The target was a bacterial S-adenosylmethionine tRNA ribosyltransferase, possibly a single domain of it: MDGGARLEQAIGELLDLRRPGTTICPSEAARRVDPAEWRELMPAARAAAGRLAAAGQVEVTQGGVVVDVATARGPVRIRRPEG

The starting binder was a 126-residue nanobody: EVQLVESGGGLVQPGGSLRLSCAASGFNFDFSAMYWVRQAPGKGLEWVATILWFTGATYYVDSVKGRFTISRDNAKKSLYLQMNSLRAEDTAVYYCARADFGDGFESLRNPRIDYRGQGTLVTVSS

Predicted complex (target, then binder):
């Protein structure tokens, strides 16, 4: 399976189980895919979140505000779209 | 307000089939995991099936695997349960449900239900 597709799937699996309105960190998806080397997956995990957001399947936020992960500085959160 | 309205129940012979429907409104159905649960006479609520919103993955209690299929139609805001090869022990009131998972991860097979409908009765006669 493509590493980026695995990270997108991991994001979706985590959000599937989360309460509406809660968020996950990209590191949770990276750790789900590779617990031992997850830090190396962080750029790919952020990119996966960006692709899902562009497809309307998630929202990427900072401080509760939807942002574009490609331009955001610092840690981001991922949540199910709120409508 | 959240509404879940089940339909499709009835009396059926062992080995028969029924398709249950659930119409949902008042919440973002497209981004919600959905559940079927049932309550047999004199019993507590039993989890039957789960369908997730992102992956579409499905999960079933062991006693119904291979016989029941959960599905959803997001355009119609509807949840379905196709029940085949019905047995007397499947007799129950069936509820369409949404779960409150709270903070952190909860089991897919023991969700904490926050909303359910009025239910639809399925009776499998011997």
């Amino acid at each position: 399976m493509d590493g980026g597709a695995r990270l997108e799937q991991a994001i979706g699996e985590l959000l599937d189980l989360r309460r509406p309105g809660t968020t996950i960190c990209p590191s949770e998806a990276a750790r789900r895919v590779d617990p031992a080397e997850w830090r190396e997956l962080m750029p790919a995990a952020r990119a996966a979140a960006g692709r899902l957001a562009a497809a309307g399947q998630v929202e990427v936020t900072q401080g509760g505000v939807v942002v574009d992960v490609a331009t955001a500085r610092g840690p981001v959160r991922i949540r199910r779209p709120e409508g | 307000e959240v509404q879940l309205v089940e339909s499709g129940g009835g009396l059926v012979q062992p080995g028969g089939s029924l398709r249950l429907s659930c119409a949902a409104s008042g919440f973002n159905f497209d981004f919600s995991a959905m559940y079927w649960v049932r309550q047999a006479p004199g019993k507590g609520l039993e989890w039957v099936a789960t369908i997730l919103w992102f992956t579409g993955a499905t999960y079933y209690v062991d006693s119904v695997k291979g016989r029941f299929t959960i599905s959803r139609d997001n355009a119609k805001k509807s949840l379905y349960l196709q029940m085949n090869s019905l047995r007397a022990e499947d007799t129950a009131v069936y509820y369409c449900a949404r779960a409150d998972f709270g903070d952190g991860f909860e089991s897919l097979r023991n969700p904490r239900i926050d909303y359910r409908g009025q239910g639809t009765l399925v009776t499998v006669s011997s």

The site combined a helical stretch of the target around Asp16, the loop after it carrying Arg19, a patch at Leu52 and Gln57, and the C-terminal tail from Arg80 to Gly83. In the starting design, binder CDR2 residues 52 to 55 gathered around target Asp16, while Phe31 of CDR1 met the tail. Numbering is sequential along each chain and follows no antibody scheme.

Every structure and outcome here reflects a computed picture of the interface, with nothing measured at the bench. Each mutant was made from, and compared with, the best design up to that point, called the baseline.

Asparagine 28 to tyrosine changed a CDR1 residue that grazed target Pro81, Glu82 and Gly83. The mutation was computed to be unfavorable. No reliable binding pose emerged, so poor accommodation of the ring beside the tail was only a possible explanation.

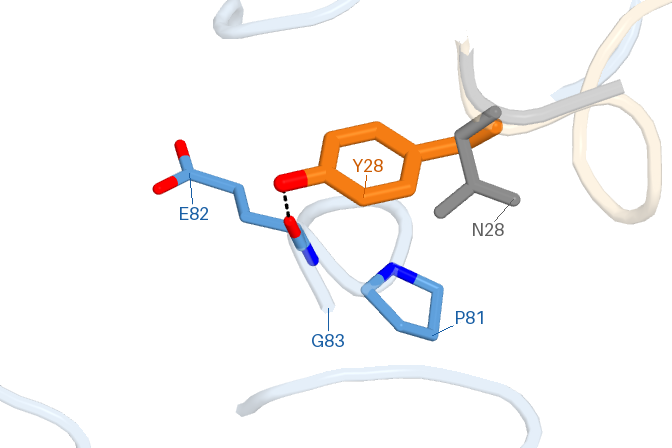
Asparagine 28 to tyrosine, with the old side chain gray, the new one orange, and target Pro81, Glu82 and Gly83 blue. Throughout, dashed lines are the polar contacts of just the one model drawn; only those that persist from model to model count as bonds in the text.

Phenylalanine 54 to leucine replaced a CDR2 ring that rested against target Gly12, Leu52 and Gln57 while its backbone hydrogen-bonded to Asp16. The computed effect was unfavorable, and the mutant could not be placed with confidence. Leucine is also hydrophobic, but may have covered this patch less well than a flat ring.

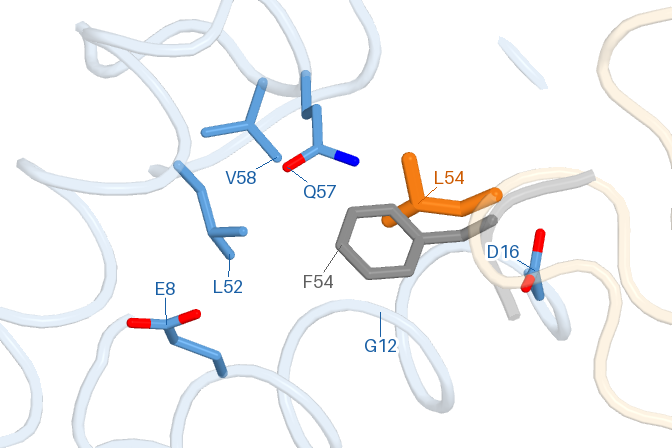
Phenylalanine 54 to leucine, near target Gly12, Asp16, Leu52 and Gln57.

Phenylalanine 54 to threonine put a short, polar side chain at the same patch. This too was computed to be unfavorable, with no dependable pose. Threonine probably offered too little nonpolar surface.

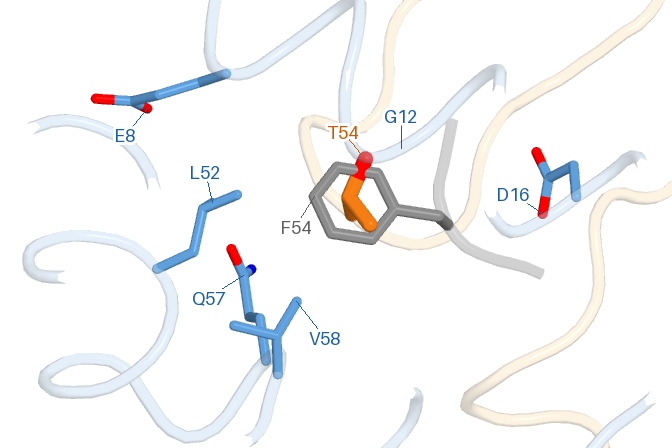
Phenylalanine 54 to threonine, beside target Gly12, Leu52 and Gln57.

Phenylalanine 54 to tryptophan enlarged the ring facing target Gly12, Leu52 and Gln57. It came out unfavorable in the computation, and the binder's placement was uncertain. Aromatic character alone was apparently insufficient, perhaps because space was limited.

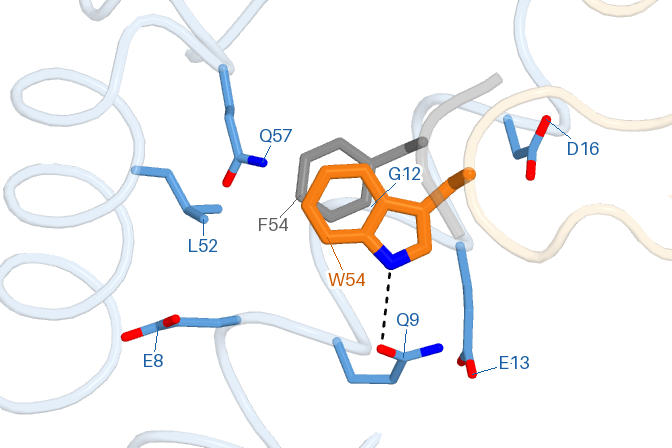
Phenylalanine 54 to tryptophan, with target Gly12, Glu13, Leu52 and Gln57.

Tryptophan 53 to glutamate altered the CDR2 residue that lay against target Leu15, Arg80 and Pro81 and made a backbone hydrogen bond to Asp16. The mutation was computed to be strongly unfavorable and left no credible pose. Even with target Arg80 nearby, a carboxylate was presumably a poor substitute for a broad ring spanning helix and tail.

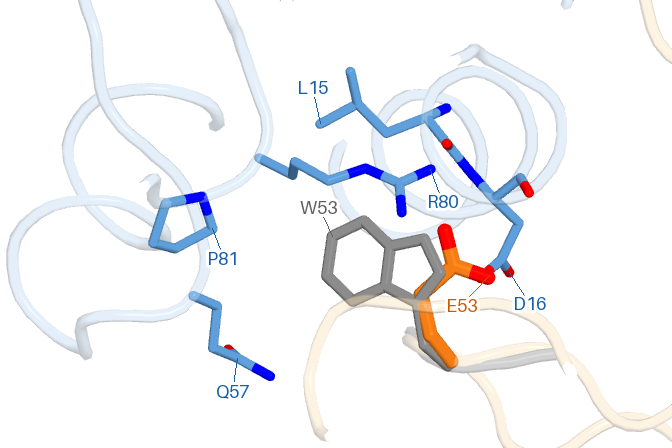
Tryptophan 53 to glutamate, overlaid on the baseline pose, with target Leu15, Arg80 and Pro81.

Phenylalanine 54 to isoleucine exchanged the ring on target Gly12, Leu52 and Gln57 for a branched aliphatic group. The computed result was unfavorable. The pose was unresolved, but as with leucine, the outcome suggested that shape mattered along with hydrophobicity.

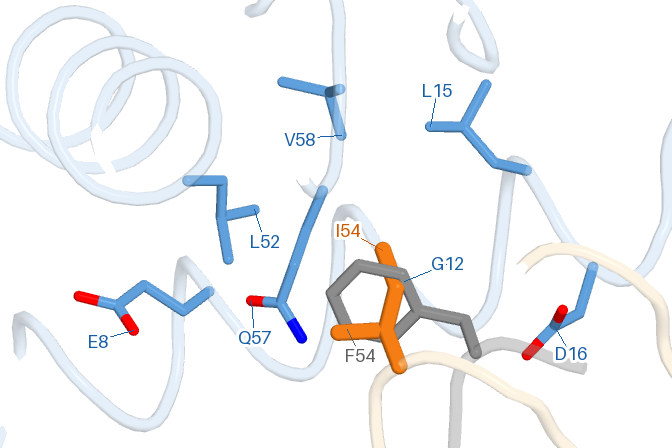
Phenylalanine 54 to isoleucine, among target Gly12, Leu15, Leu52 and Gln57.

Phenylalanine 54 to arginine brought a long, positively charged side chain to that same packing site. It was computed to be strongly unfavorable, and no trustworthy contacts could be assigned. The cost of burying a charge against a partly nonpolar surface was a plausible cause.

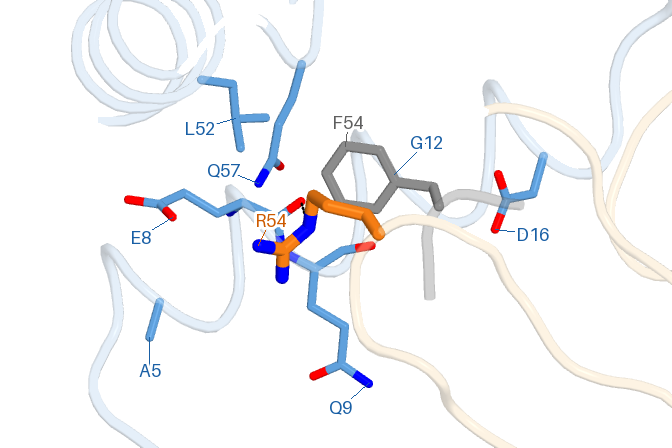
Phenylalanine 54 to arginine, with target Glu8, Gly12, Leu52 and Gln57.

In CDR3, aspartate 100 to glutamate lengthened a residue that only brushed target Arg19. The change was computed to be unfavorable and gave no settled pose. The charge was the same, and the marginal original contact did not explain the result.

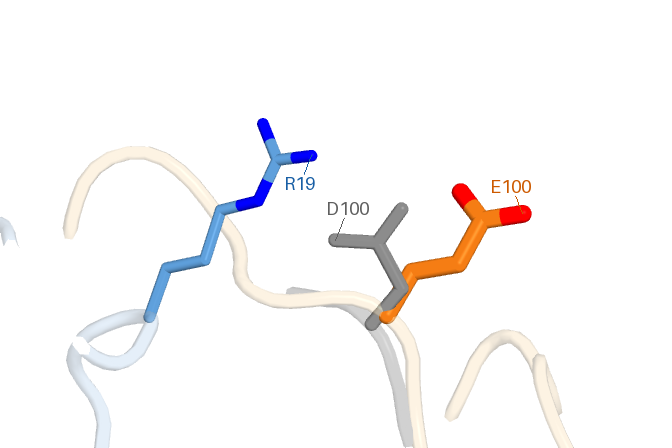
Aspartate 100 to glutamate, overlaid on the baseline pose, beside target Arg19.

Phenylalanine 54 to tyrosine added a hydroxyl to the ring lying on target Gly12, Leu52 and Gln57. The computation rated it unfavorable, without a reliable placement. The hydroxyl may have lacked either room or a hydrogen-bonding partner.

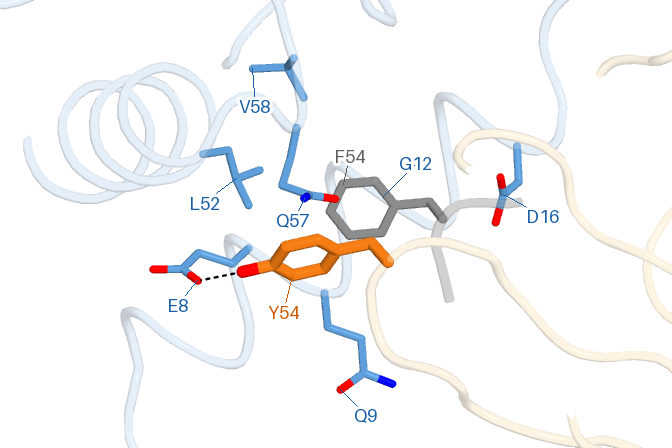
Phenylalanine 54 to tyrosine, near target Gly12, Leu52, Gln57 and Val58.

Tryptophan 53 to tyrosine substituted a smaller aromatic for the indole touching target Leu15, Arg80 and Pro81. This was computed to be unfavorable, and the pose was again in doubt. A single ring perhaps preserved some of the packing that glutamate could not, while still falling short of tryptophan.

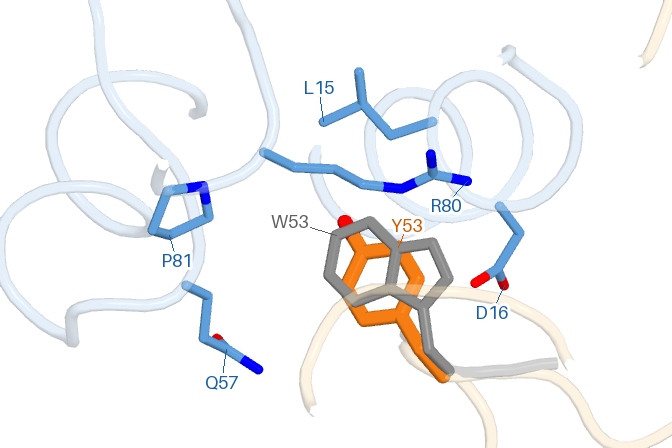
Tryptophan 53 to tyrosine, with target Leu15, Arg80 and Pro81.

Alanine 33 to histidine enlarged a CDR1 residue that had no consistent contact with the target. The mutation was computed to be strongly favorable, and this mutant replaced the starting design as the baseline. His33 pressed against target Asp16 and hydrogen-bonded to its backbone. Elsewhere, binder Phe31 gained packing against target Arg80 and binder Thr55 against Asp16, while binder Trp53 lost its backbone hydrogen bond to Asp16. Histidine probably filled a gap beyond alanine's reach, supplying both a ring surface and a polar nitrogen.

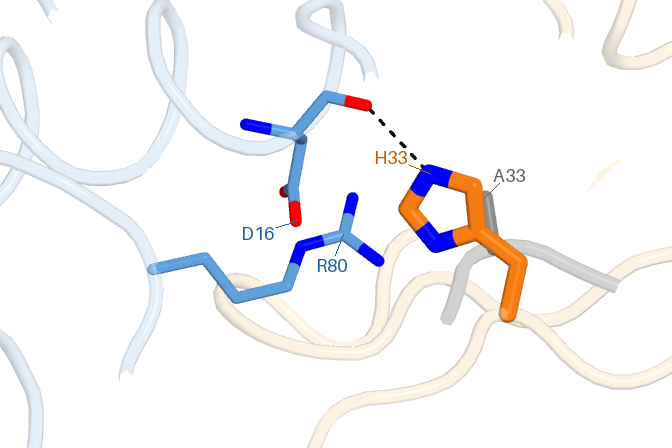
Alanine 33 to histidine, with target Asp16 and Arg80.

Phenylalanine 101 to aspartate swapped a CDR3 ring that leaned on target Arg19 for a small acid. The computed effect was favorable, so the mutation joined His33 in the baseline. Asp101 formed a salt bridge with target Arg80. In this arginine-rich part of the site, a complementary charge seemed to be worth more than the ring's packing.

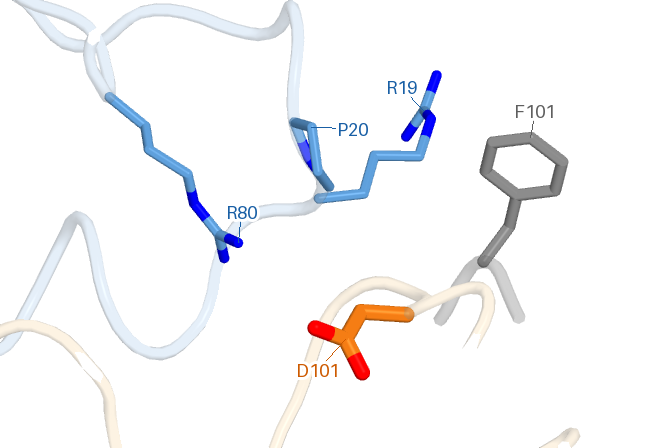
Phenylalanine 101 to aspartate, with target Arg19, Pro20 and Arg80.

Aspartate 30 to arginine reversed the charge at a CDR1 position with no persistent target contact. It was computed to be roughly neutral and was not carried forward. Arg30 merely skimmed target Gln57, suggesting a position too peripheral for either charge to matter much.

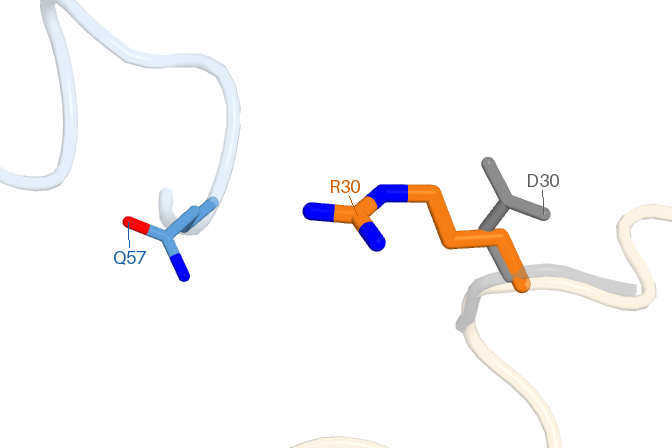
Aspartate 30 to arginine, beside target Gln57.

Phenylalanine 31 to leucine changed the CDR1 residue that sat against target Arg80 and Pro81 and hydrogen-bonded through its backbone to Arg80. The computed outcome was unfavorable. Leu31 kept the hydrogen bond and the Pro81 contact but lost the packing on Arg80. An aromatic face often lies well along an arginine side chain, which may explain the preference.

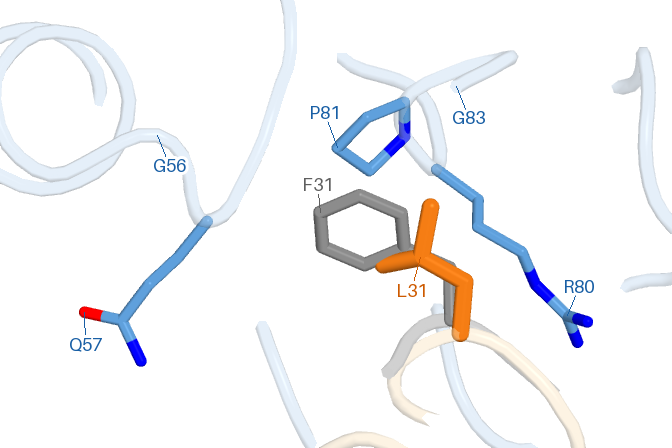
Phenylalanine 31 to leucine, with target Gln57, Arg80 and Pro81.

Threonine 55 to asparagine altered a CDR2 residue that nestled against target Glu13 and Asp16 and hydrogen-bonded to Asp16 through both backbone and side chain. This was computed to be strongly unfavorable, with no convincing pose. Asparagine can also donate hydrogen bonds, but its longer reach probably failed to reproduce the geometry of the threonine hydroxyl.

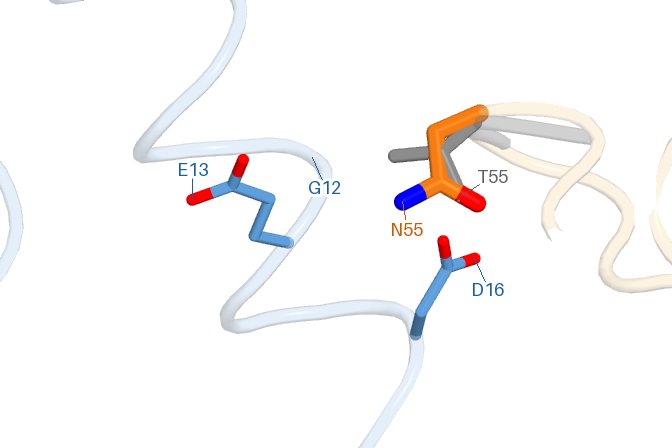
Threonine 55 to asparagine, overlaid on the baseline pose, with target Gly12, Glu13 and Asp16.

Phenylalanine 105 to glutamate replaced a CDR3 ring in glancing contact with target Leu17. Computed to be favorable, it entered the baseline alongside His33 and Asp101. Glu105 touched Leu17 just as lightly, so the contacts did not account for the gain.

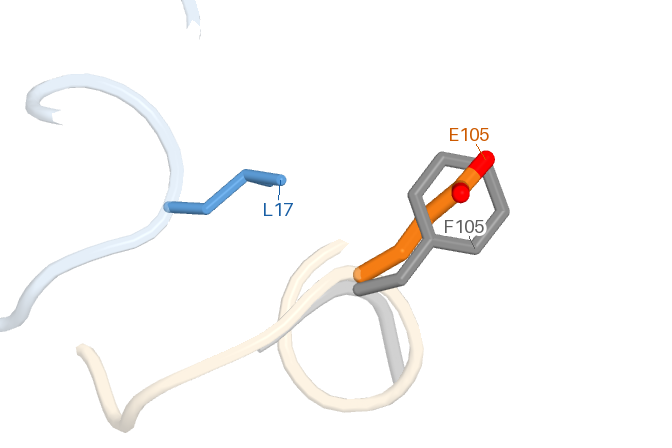
Phenylalanine 105 to glutamate, beside target Leu17.

Glycine 104 to leucine added a side chain where the CDR3 backbone hydrogen-bonded to the backbone of target Leu17. The computation found it strongly unfavorable. Leu104 packed against Leu17, but the hydrogen bond disappeared. Binder Asp103 also lost its packing on target Arg19 and its hydrogen bond to that residue's backbone, and binder Asn28 lost its packing on target Gly83. Glycine's small size and conformational freedom likely let the loop approach closely.

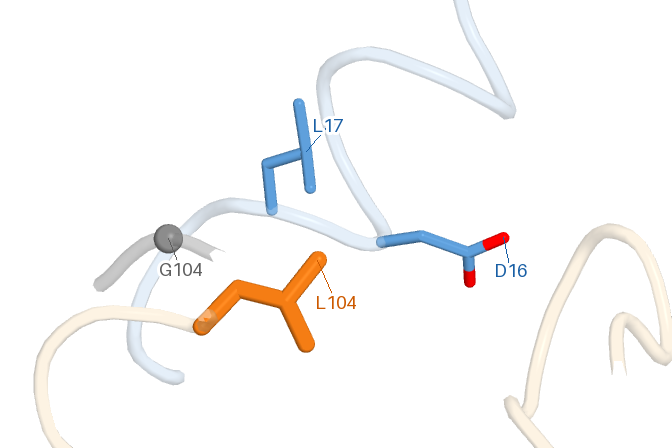
Glycine 104 to leucine, with target Asp16 and Leu17.

Histidine 33 to serine shortened the CDR1 side chain that lay on target Asp16 and bonded to its backbone. The mutation was computed to be strongly unfavorable. Ser33 made no lasting target contact, and new packing between binder Leu108 and target Leu17 did not compensate. Like alanine, serine appeared too short to reach.

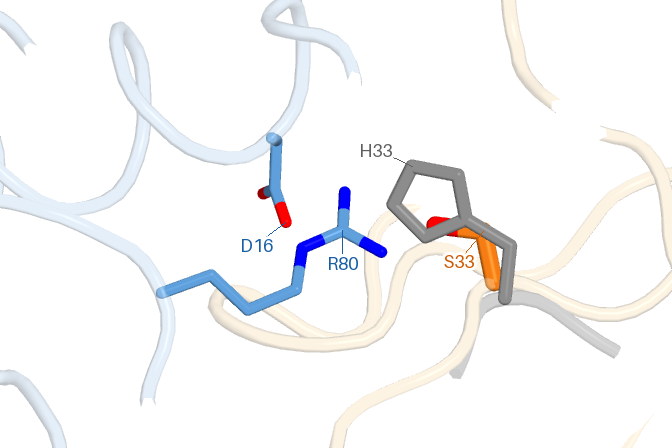
Histidine 33 to serine, with target Asp16 and Arg80.

Threonine 55 to asparagine was tried again, now on the baseline containing Glu105, where the threonine still touched target Glu13 and Asp16 and hydrogen-bonded to the latter. Once more it was computed to be strongly unfavorable. The binder took a different pose, with Asn55 hydrogen-bonded to the backbone of target Arg73. This suggested that the threonine's hold on Asp16 helped set the binder's orientation.

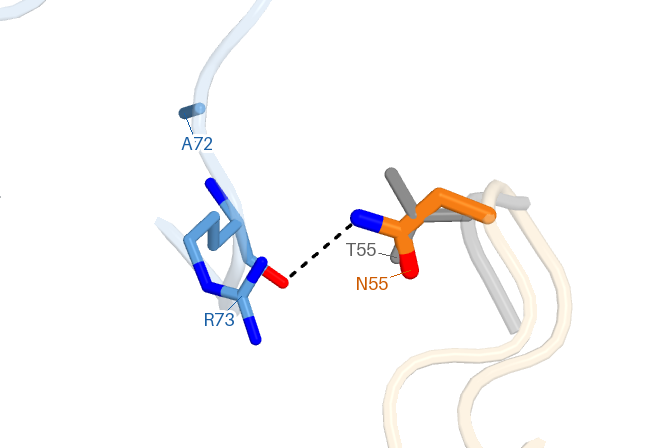
Threonine 55 to asparagine, with the baseline binder overlaid on the mutant's pose, near target Ala72 and Arg73.

The best design overall combined alanine 33 to histidine, phenylalanine 101 to aspartate and phenylalanine 105 to glutamate. It was computed to be far more favorable than the start, and its interface was predicted with confidence.

Its sequence was: EVQLVESGGGLVQPGGSLRLSCAASGFNFDFSHMYWVRQAPGKGLEWVATILWFTGATYYVDSVKGRFTISRDNAKKSLYLQMNSLRAEDTAVYYCARADDGDGEESLRNPRIDYRGQGTLVTVSS

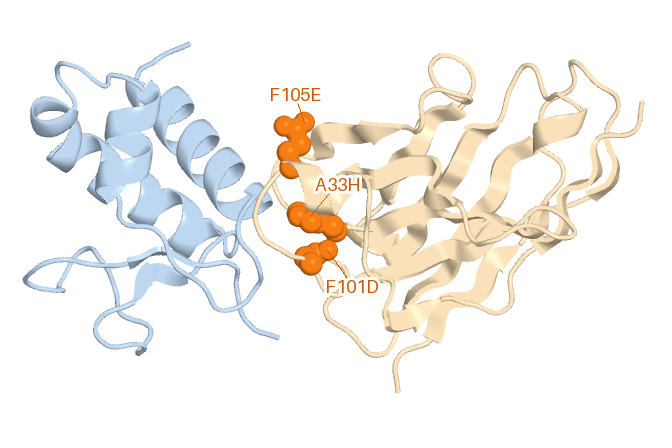
The whole final complex, with the target pale blue, the binder pale orange, and the side chains that differ from the start as orange spheres.

The predictions favored a binder that surrounded target Asp16, using histidine at position 33, threonine at 55, packing from binder Leu52 and the backbone of residue 54. Beside this cluster they favored particular aromatics: phenylalanine at 31 against target Arg80 and Pro81, tryptophan at 53 between target Leu15 and the tail, and phenylalanine at 54 against target Gly12 and Leu52. In CDR3 they favored aspartate at 101 to pair with target Arg80, glycine at 104 for the backbone bond to target Leu17, and glutamate over phenylalanine at 105, for unclear reasons. Binder Asp103 also formed a salt bridge with target Arg19, although neither it nor binder Leu52 was varied.

The predictions disfavored small residues at 33, leucine's bulk at 104, and every replacement tried at 31, 53, 54 and 55, especially glutamate at 53, arginine at 54 and asparagine at 55. Light contact did not guarantee freedom to substitute: position 30 tolerated a charge reversal, but tyrosine at 28 and glutamate at 100 were both computed to be unfavorable.